Client: An arginine on one of the target's helices faces a row of aspartates on my binder. The target is a BON domain-containing protein from Armatimonadota, possibly just one domain of it, and the binder is a 91-residue minibinder.

Target: MASGDSAQTRMVQRELARRYIDTTMVDVRVMHGIVYVRGLLKHLRTHPEVDLEREADIIRKILRQKPGIREIIWEVGQPH

Starting binder: SRRREDEEIASRTLSEVREILQEYVADPELAESIYAGLYRIVVEGLNRGEEARAIADALFDFVDSIEGKDSYAEKVHKAIGKVMVELEELQ

Structure prediction before any mutation:
Amino acid sequence: MASGDSAQTRMVQRELARRYIDTTMVDVRVMHGIVYVRGLLKHLRTHPEVDLEREADIIRKILRQKPGIREIIWEVGQPH
Amino acid sequence: SRRREDEEIASRTLSEVREILQEYVADPELAESIYAGLYRIVVEGLNRGEEARAIADALFDFVDSIEGKDSYAEKVHKAIGKVMVELEELQ
């Protein structure tokens, strides 16, 4: 695994953690500038009114602006 | 007391991080030194009434500043995300 991939994976993990949502069921990997995000987004109990789809859009926008990011493969759902 | 409660929260929320460090950092003294730094950040942050997100940012900064961290850094970053959620939901 290229050392840049690991640093970019950590950067994405940190960006997810900055949002007021629960990302503990989300897995992140960056390989060759392609970000893979998989799993489930959930609300924090303290922020039940946050729009999860809007937060996902914000995350993707932030990540597209990061150096070396070529593509985002977003496979994240919401619990029913 | 507040200090004892903050310390109990720090040890509980950082338990997975400690396990990762114990498993993936070859030098046990280094592993404990890293854990002690993270522990202090949580205790001091709770004592100052910092938001969970601010505490998590400080934890990320600490880990990112360490040299030679490839063996554990991604696992620790993921676990810090869980710490942030746990701290947030205590507030």

Consultant: That is the target's Arg14, flanked by Arg10 and Arg18. The binder's third helix faces these arginines, while its fourth runs from the target's Ser6 to the loop around Arg45. Residues I number above 50 are the binder's, and the rest are the target's. All structures and outcomes here are computed, with no experimental check.

Client: Would Arg53→Lys + Asp61→Val be a step backward for this binder?

Consultant: Yes, predicted binding worsens. Lys53 preserves the hydrogen bond to the target's Arg18 backbone and the contact with Tyr20. Val61, however, gives up the salt bridge to Arg14, and Asp57 loses its own. I suspect the lost charge pairing, though neither substitution is isolated.

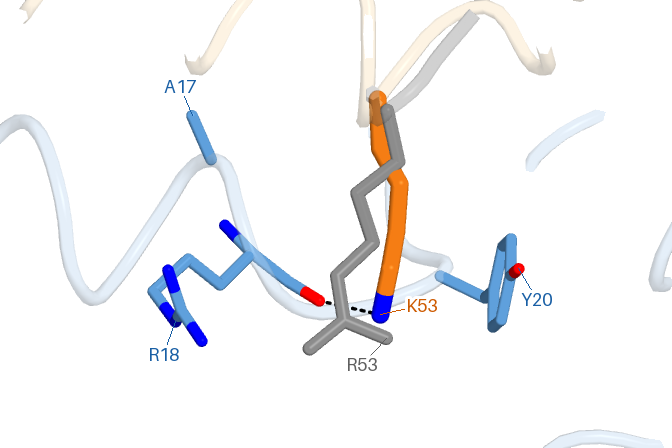
Arg53→Lys near the target's Ala17, Arg18 and Tyr20, with the old side chain gray, the new one orange and target residues blue. Here and below, any dashes link polar atoms that lie close in one sampled model; a bond that most other predictions lack is treated as absent in the text.

Client: Is the Asp57→Glu + Ile66→Leu design a weaker or stronger partner for the target?

Consultant: Stronger, by prediction, so it becomes the current lead. Glu57 keeps the salt bridges to Arg14 and Arg18, drops a backbone hydrogen bond and now lies against Arg18. Its extra reach may suit those long side chains. Position 66, in a loop, makes no lasting target contact either way, but could contribute indirectly.

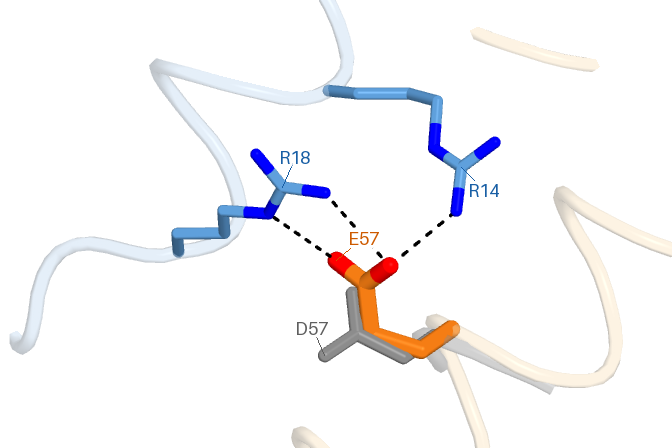
Asp57→Glu with the target's Arg14 and Arg18.

Client: What happens to binding when the current lead carries Lys69→Pro?

Consultant: It probably deteriorates. Removing this loop lysine takes a positive charge away from the target's Arg10, which ought to help. Perhaps proline constrains the loop unfavorably; far away, Glu89 also loses a backbone hydrogen bond with Arg45.

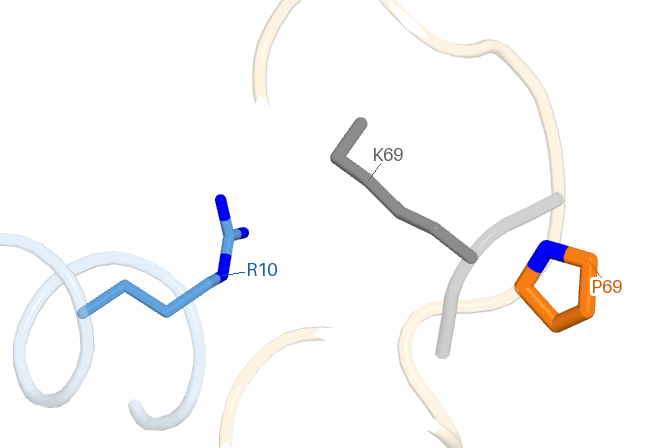
Lys69→Pro beside the target's Arg10.

Client: Would Lys69→Val + Glu89→Arg set the binder back?

Consultant: Yes, predicted binding worsens sharply. Val69 also removes the charge near Arg10, and Asp70 gains a salt bridge there. But Glu89's hydrogen bonds and packing with the target's Arg45 give way to one arginine facing another. Repulsion is a plausible cause, though position 69 may share the blame.

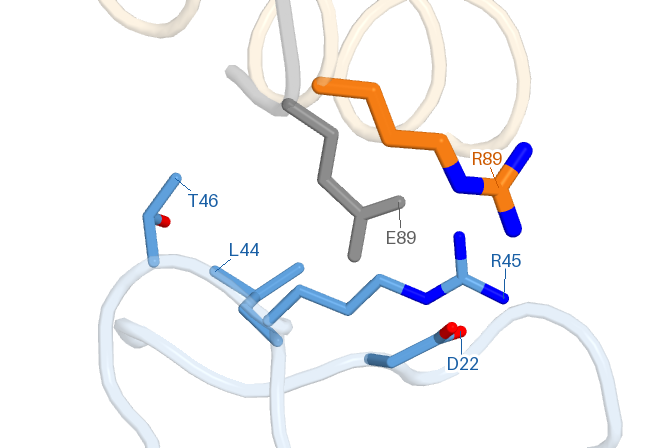
Glu89→Arg near the target's Asp22, Leu44, Arg45 and Thr46.

Client: Does Ala73→Ser make a weaker or stronger partner?

Consultant: Weaker, the predictions suggest. Alanine, on the fourth helix, only grazes the target's Arg10. Serine hydrogen-bonds to it, but His77 loses its bond to the Arg10 backbone. That trade may be poor, and serine is less favorable in a helix.

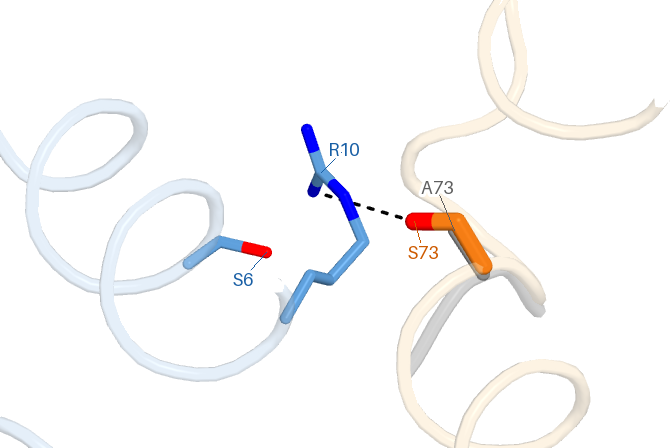
Ala73→Ser with the target's Ser6 and Arg10.

Client: What happens with Arg53→Val + Phe60→Asp?

Consultant: Binding probably deteriorates badly, and no reliable bound arrangement emerges. In the current lead, Arg53 reaches the target's Arg18 backbone and Tyr20, while Phe60 covers Arg14 and Ala17. Valine cannot make that side-chain hydrogen bond, and aspartate lacks a broad nonpolar face. Either loss could matter.

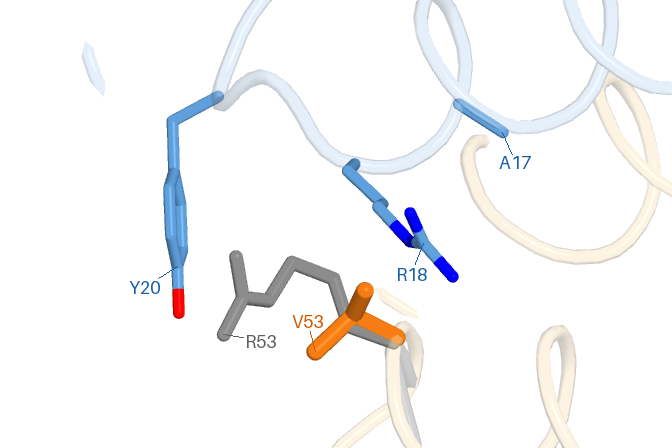
Arg53→Val laid onto the earlier design's pose, near the target's Ala17, Arg18 and Tyr20.

Client: Would Asp64→Ile + Leu90→Met be a step backward?

Consultant: Yes, a large predicted one, with the binder's placement left uncertain. Asp64 forms salt bridges with the target's Arg10 and Arg14, which isoleucine cannot do. Leu90 has no regular target contact, so the missing acid is the likelier explanation.

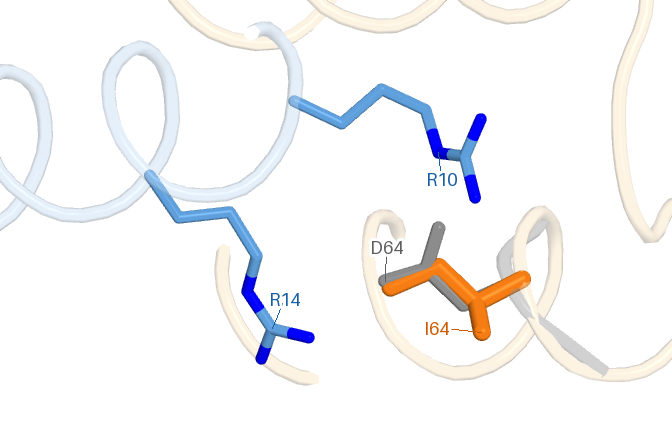
Asp64→Ile laid onto the earlier design's pose, beside the target's Arg10 and Arg14.

Client: Is the Glu74→Ala + Lys82→Glu design weaker or stronger?

Consultant: Far weaker, it appears from the modelling, with no dependable complex to inspect. Glu74 hydrogen-bonds to the target's Ser6 and touches Thr9, and alanine removes most of that side chain. Lys82 rests against Thr24, where an acid might be repelled by nearby Asp22 and Asp27. I cannot separate the effects.

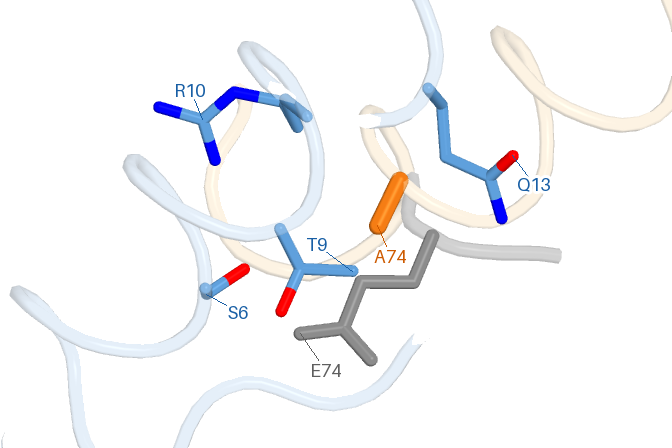
Glu74→Ala with the target's Ser6, Thr9, Arg10 and Gln13.

Client: What happens to binding with Gly81→Leu?

Consultant: It probably improves, making this design the current lead. Glycine, midway along the fourth helix, merely brushes the target's Thr24, whereas leucine reaches Ala17. It likely fills a gap with nonpolar surface and steadies the helix, outweighing the loss of Glu57's packing against Arg18 and His77's bond to the Arg10 backbone.

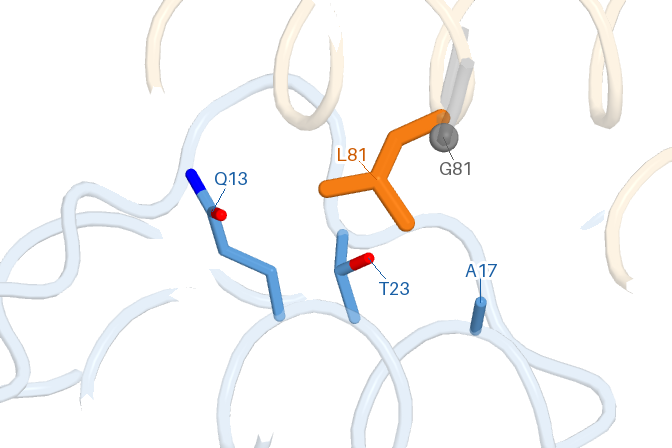
Gly81→Leu among the target's Gln13, Ala17 and Thr23.

Client: Would Lys78→Arg + Leu81→Glu lose ground?

Consultant: Yes, predicted binding falls steeply, and the docking becomes unreliable. Arginine could in principle keep Lys78's salt bridge to the target's Asp27. Glutamate puts a charge where leucine meets nonpolar Ala17, which seems the more damaging substitution.

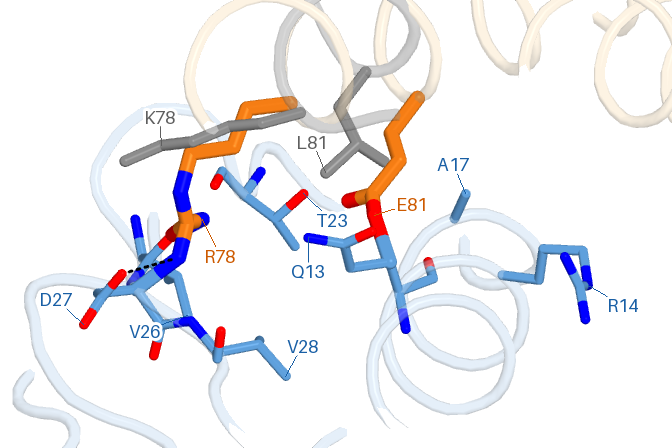
Lys78→Arg + Leu81→Glu near target residues including Ala17, Thr23 and Asp27.

Client: Is Val85→Phe a weaker or stronger partner?

Consultant: Much weaker, by prediction. The ring meets the same target residues as valine: Asp22, Thr24 and Leu44. Elsewhere along the fourth helix, His77 loses Gln13, Lys82 loses Thr24 and Glu89 loses its bond to the Arg45 backbone. The extra bulk may pry the helix away.

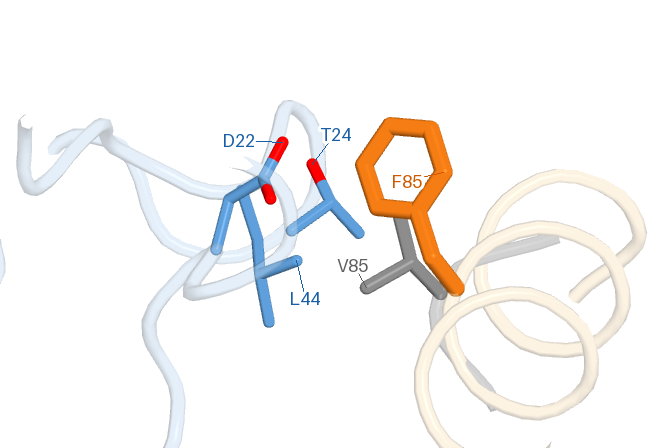
Val85→Phe against the target's Asp22, Thr24 and Leu44.

Client: What does Phe60→Tyr do to binding?

Consultant: It probably deteriorates. Tyrosine still covers the target's Arg14 and Ala17, and Leu81 picks up Thr23 and Thr24, while His77 loses Gln13. Those shifts do not clearly explain the result; the added hydroxyl may be awkward to accommodate.

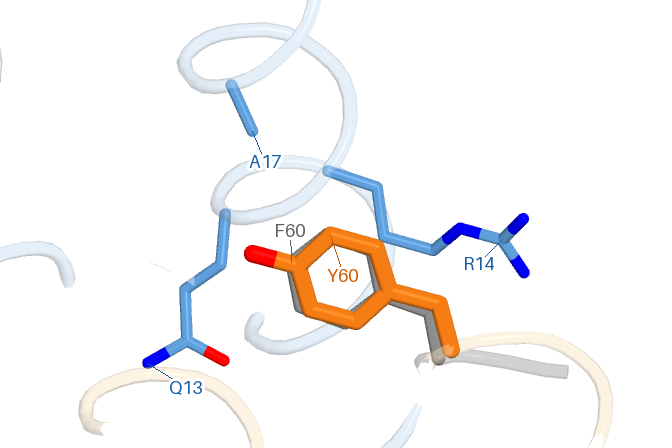
Phe60→Tyr with the target's Gln13, Arg14 and Ala17.

Client: Would Gln91→Arg be a step backward?

Consultant: No, the prediction is more like standing still. Neither side chain at the binder's last position engages the target consistently, so the current lead stays.

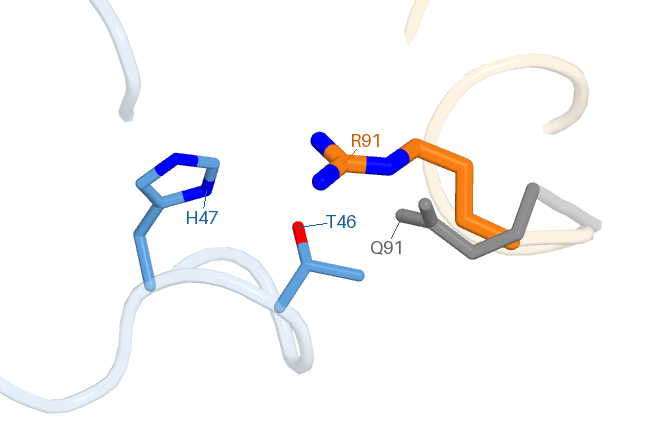
Gln91→Arg near the target's Thr46 and His47.

Client: Is the Phe60→Met + Glu74→Tyr design weaker or stronger?

Consultant: Far weaker in the modelling, which yields no trustworthy placement. Methionine gives up the flat ring over the target's Arg14 and Ala17. Tyrosine replaces a glutamate that, in the current lead, hydrogen-bonds to Ser6, touches Met1 and Thr9, and pairs with Arg29. Either substitution could be responsible.

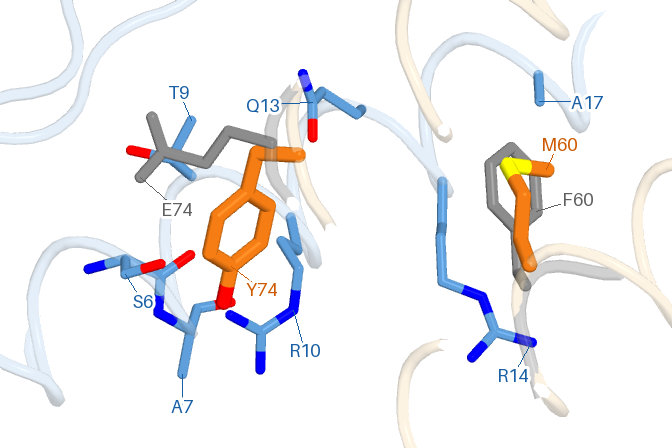
Phe60→Met + Glu74→Tyr laid onto the earlier design's pose, near target residues including Ser6, Thr9, Arg14 and Ala17.

Client: What happens when the binder carries Asp64→Phe + Glu74→Gln?

Consultant: Binding probably deteriorates severely, again without a credible bound structure. Glutamine keeps glutamate's shape, but neither new residue is charged, so the salt bridges to the target's Arg10, Arg14 and Arg29 cannot form. This basic surface seems to need acids, though the pair cannot show which matters more.

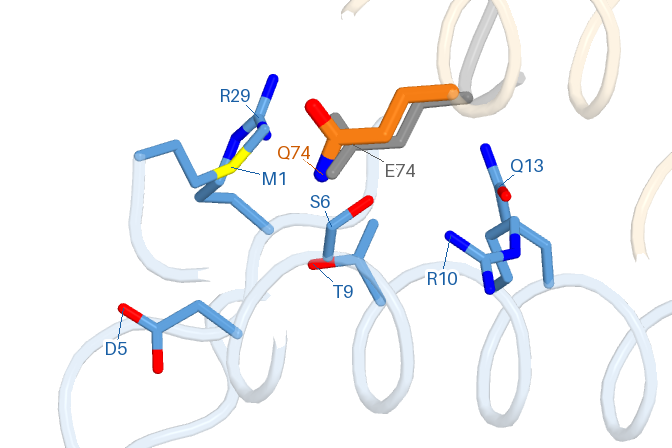
Glu74→Gln laid onto the earlier design's pose, near target residues including Ser6, Thr9, Gln13 and Arg29.

Client: Would Asp64→Glu alone be a step backward?

Consultant: No, predicted binding holds about steady. Glutamate retains the salt bridge to the target's Arg10 and leans against it, but lets go of Arg14. Either acid apparently serves, and the current lead is unchanged.

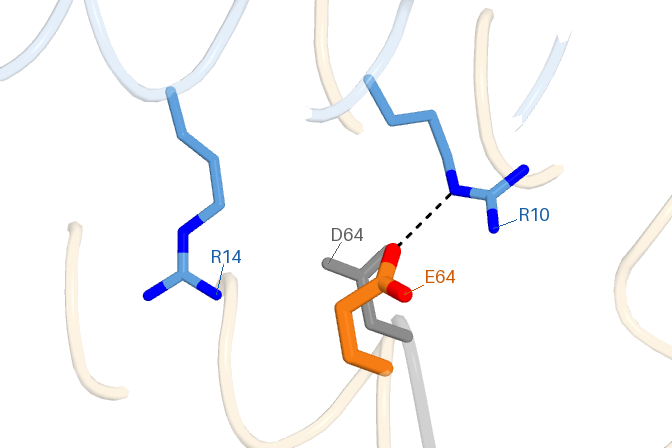
Asp64→Glu with the target's Arg10 and Arg14.

Client: Does Glu89→Ala make a weaker or stronger partner?

Consultant: Weaker, the predictions indicate. Alanine loses the hydrogen bonds and packing with the target's Arg45, and neighboring Glu88 loses Leu44. With no repulsion introduced, this suggests that glutamate itself helps secure the end of the helix.

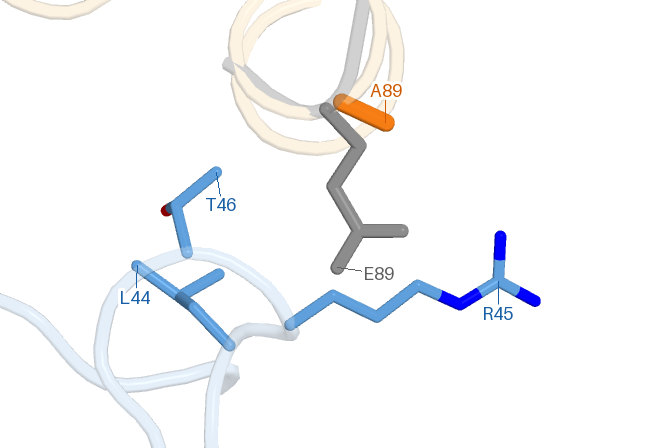
Glu89→Ala near the target's Leu44, Arg45 and Thr46.

Client: What happens to binding with Glu51→Ser?

Consultant: It probably stays level. This loop glutamate only skims the target's Tyr20, and serine makes no persistent contact. Glu88 slips off Leu44 here too, at no evident cost. The current lead stands.

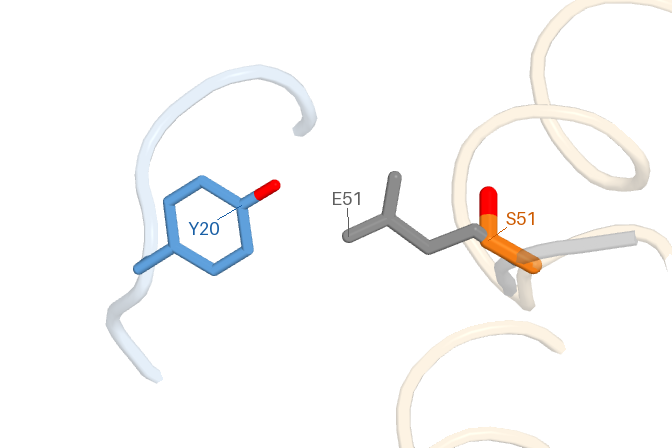
Glu51→Ser near the target's Tyr20.

Client: Would Asp64→Glu + His77→Phe set the binder back?

Consultant: No, it is a predicted step forward and becomes the current lead. Glu64 pairs with the target's Arg10 as it does alone, where it makes little difference, so the gain points to Phe77. Like histidine, it lies against Arg10, Gln13 and Arg14, but a larger, less polar ring may fit their hydrocarbon stems better. Glu74 loses some packing with Ser6.

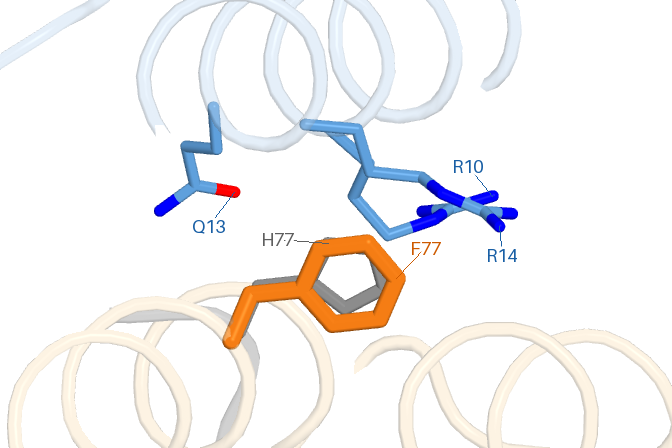
His77→Phe against the target's Arg10, Gln13 and Arg14.

Client: Which design is best overall?

Consultant: That last one, carrying Asp57→Glu + Asp64→Glu + Ile66→Leu + His77→Phe + Gly81→Leu. It is predicted to bind far better than the start, with a confidently modelled interface.

Final binder: SRRREDEEIASRTLSEVREILQEYVADPELAESIYAGLYRIVVEGLNRGEEARAIAEALFDFVESLEGKDSYAEKVFKAILKVMVELEELQ

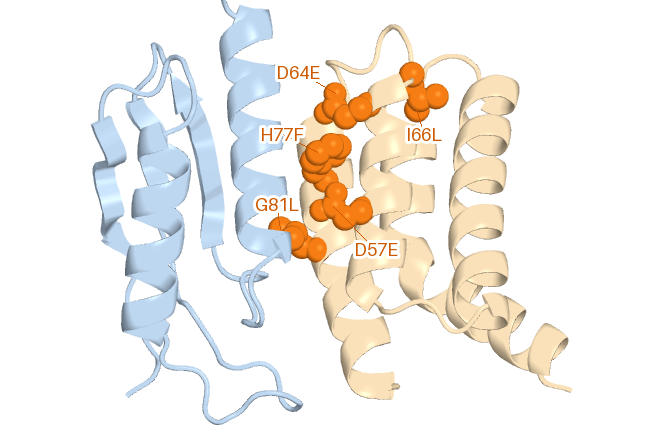
The whole final complex, with the target pale blue, the binder pale orange and side chains that differ from the start as orange spheres.

Client: So what does this target want from a binder?

Consultant: The predictions favor a nonpolar center bordered by charge partners. Phenylalanines at binder positions 60 and 77 and leucine at 81 cover the target's helix from Arg10 to Ala17. Acids at 57, 61 and 64 meet Arg10, Arg14 and Arg18, with either aspartate or glutamate serving at 64. Compact Val85 fits against Asp22, Thr24 and Leu44, and Glu89 holds the Arg45 loop. Arg53 by Tyr20, Glu74 by Ser6 and Lys78 opposite Asp27 look worth keeping, although they change only in paired substitutions.

The predictions discourage a bulky ring at 85, tyrosine at 60, serine at 73, proline at 69 and alanine at 89. Less certainly, they argue against removing the other acids, placing a charge at 60 or 81, or facing Arg45 with another arginine. Peripheral positions 51 and 91 seem tolerant, so the expected gains lie mainly in a snug nonpolar fit at the center, with the surrounding acids preserved.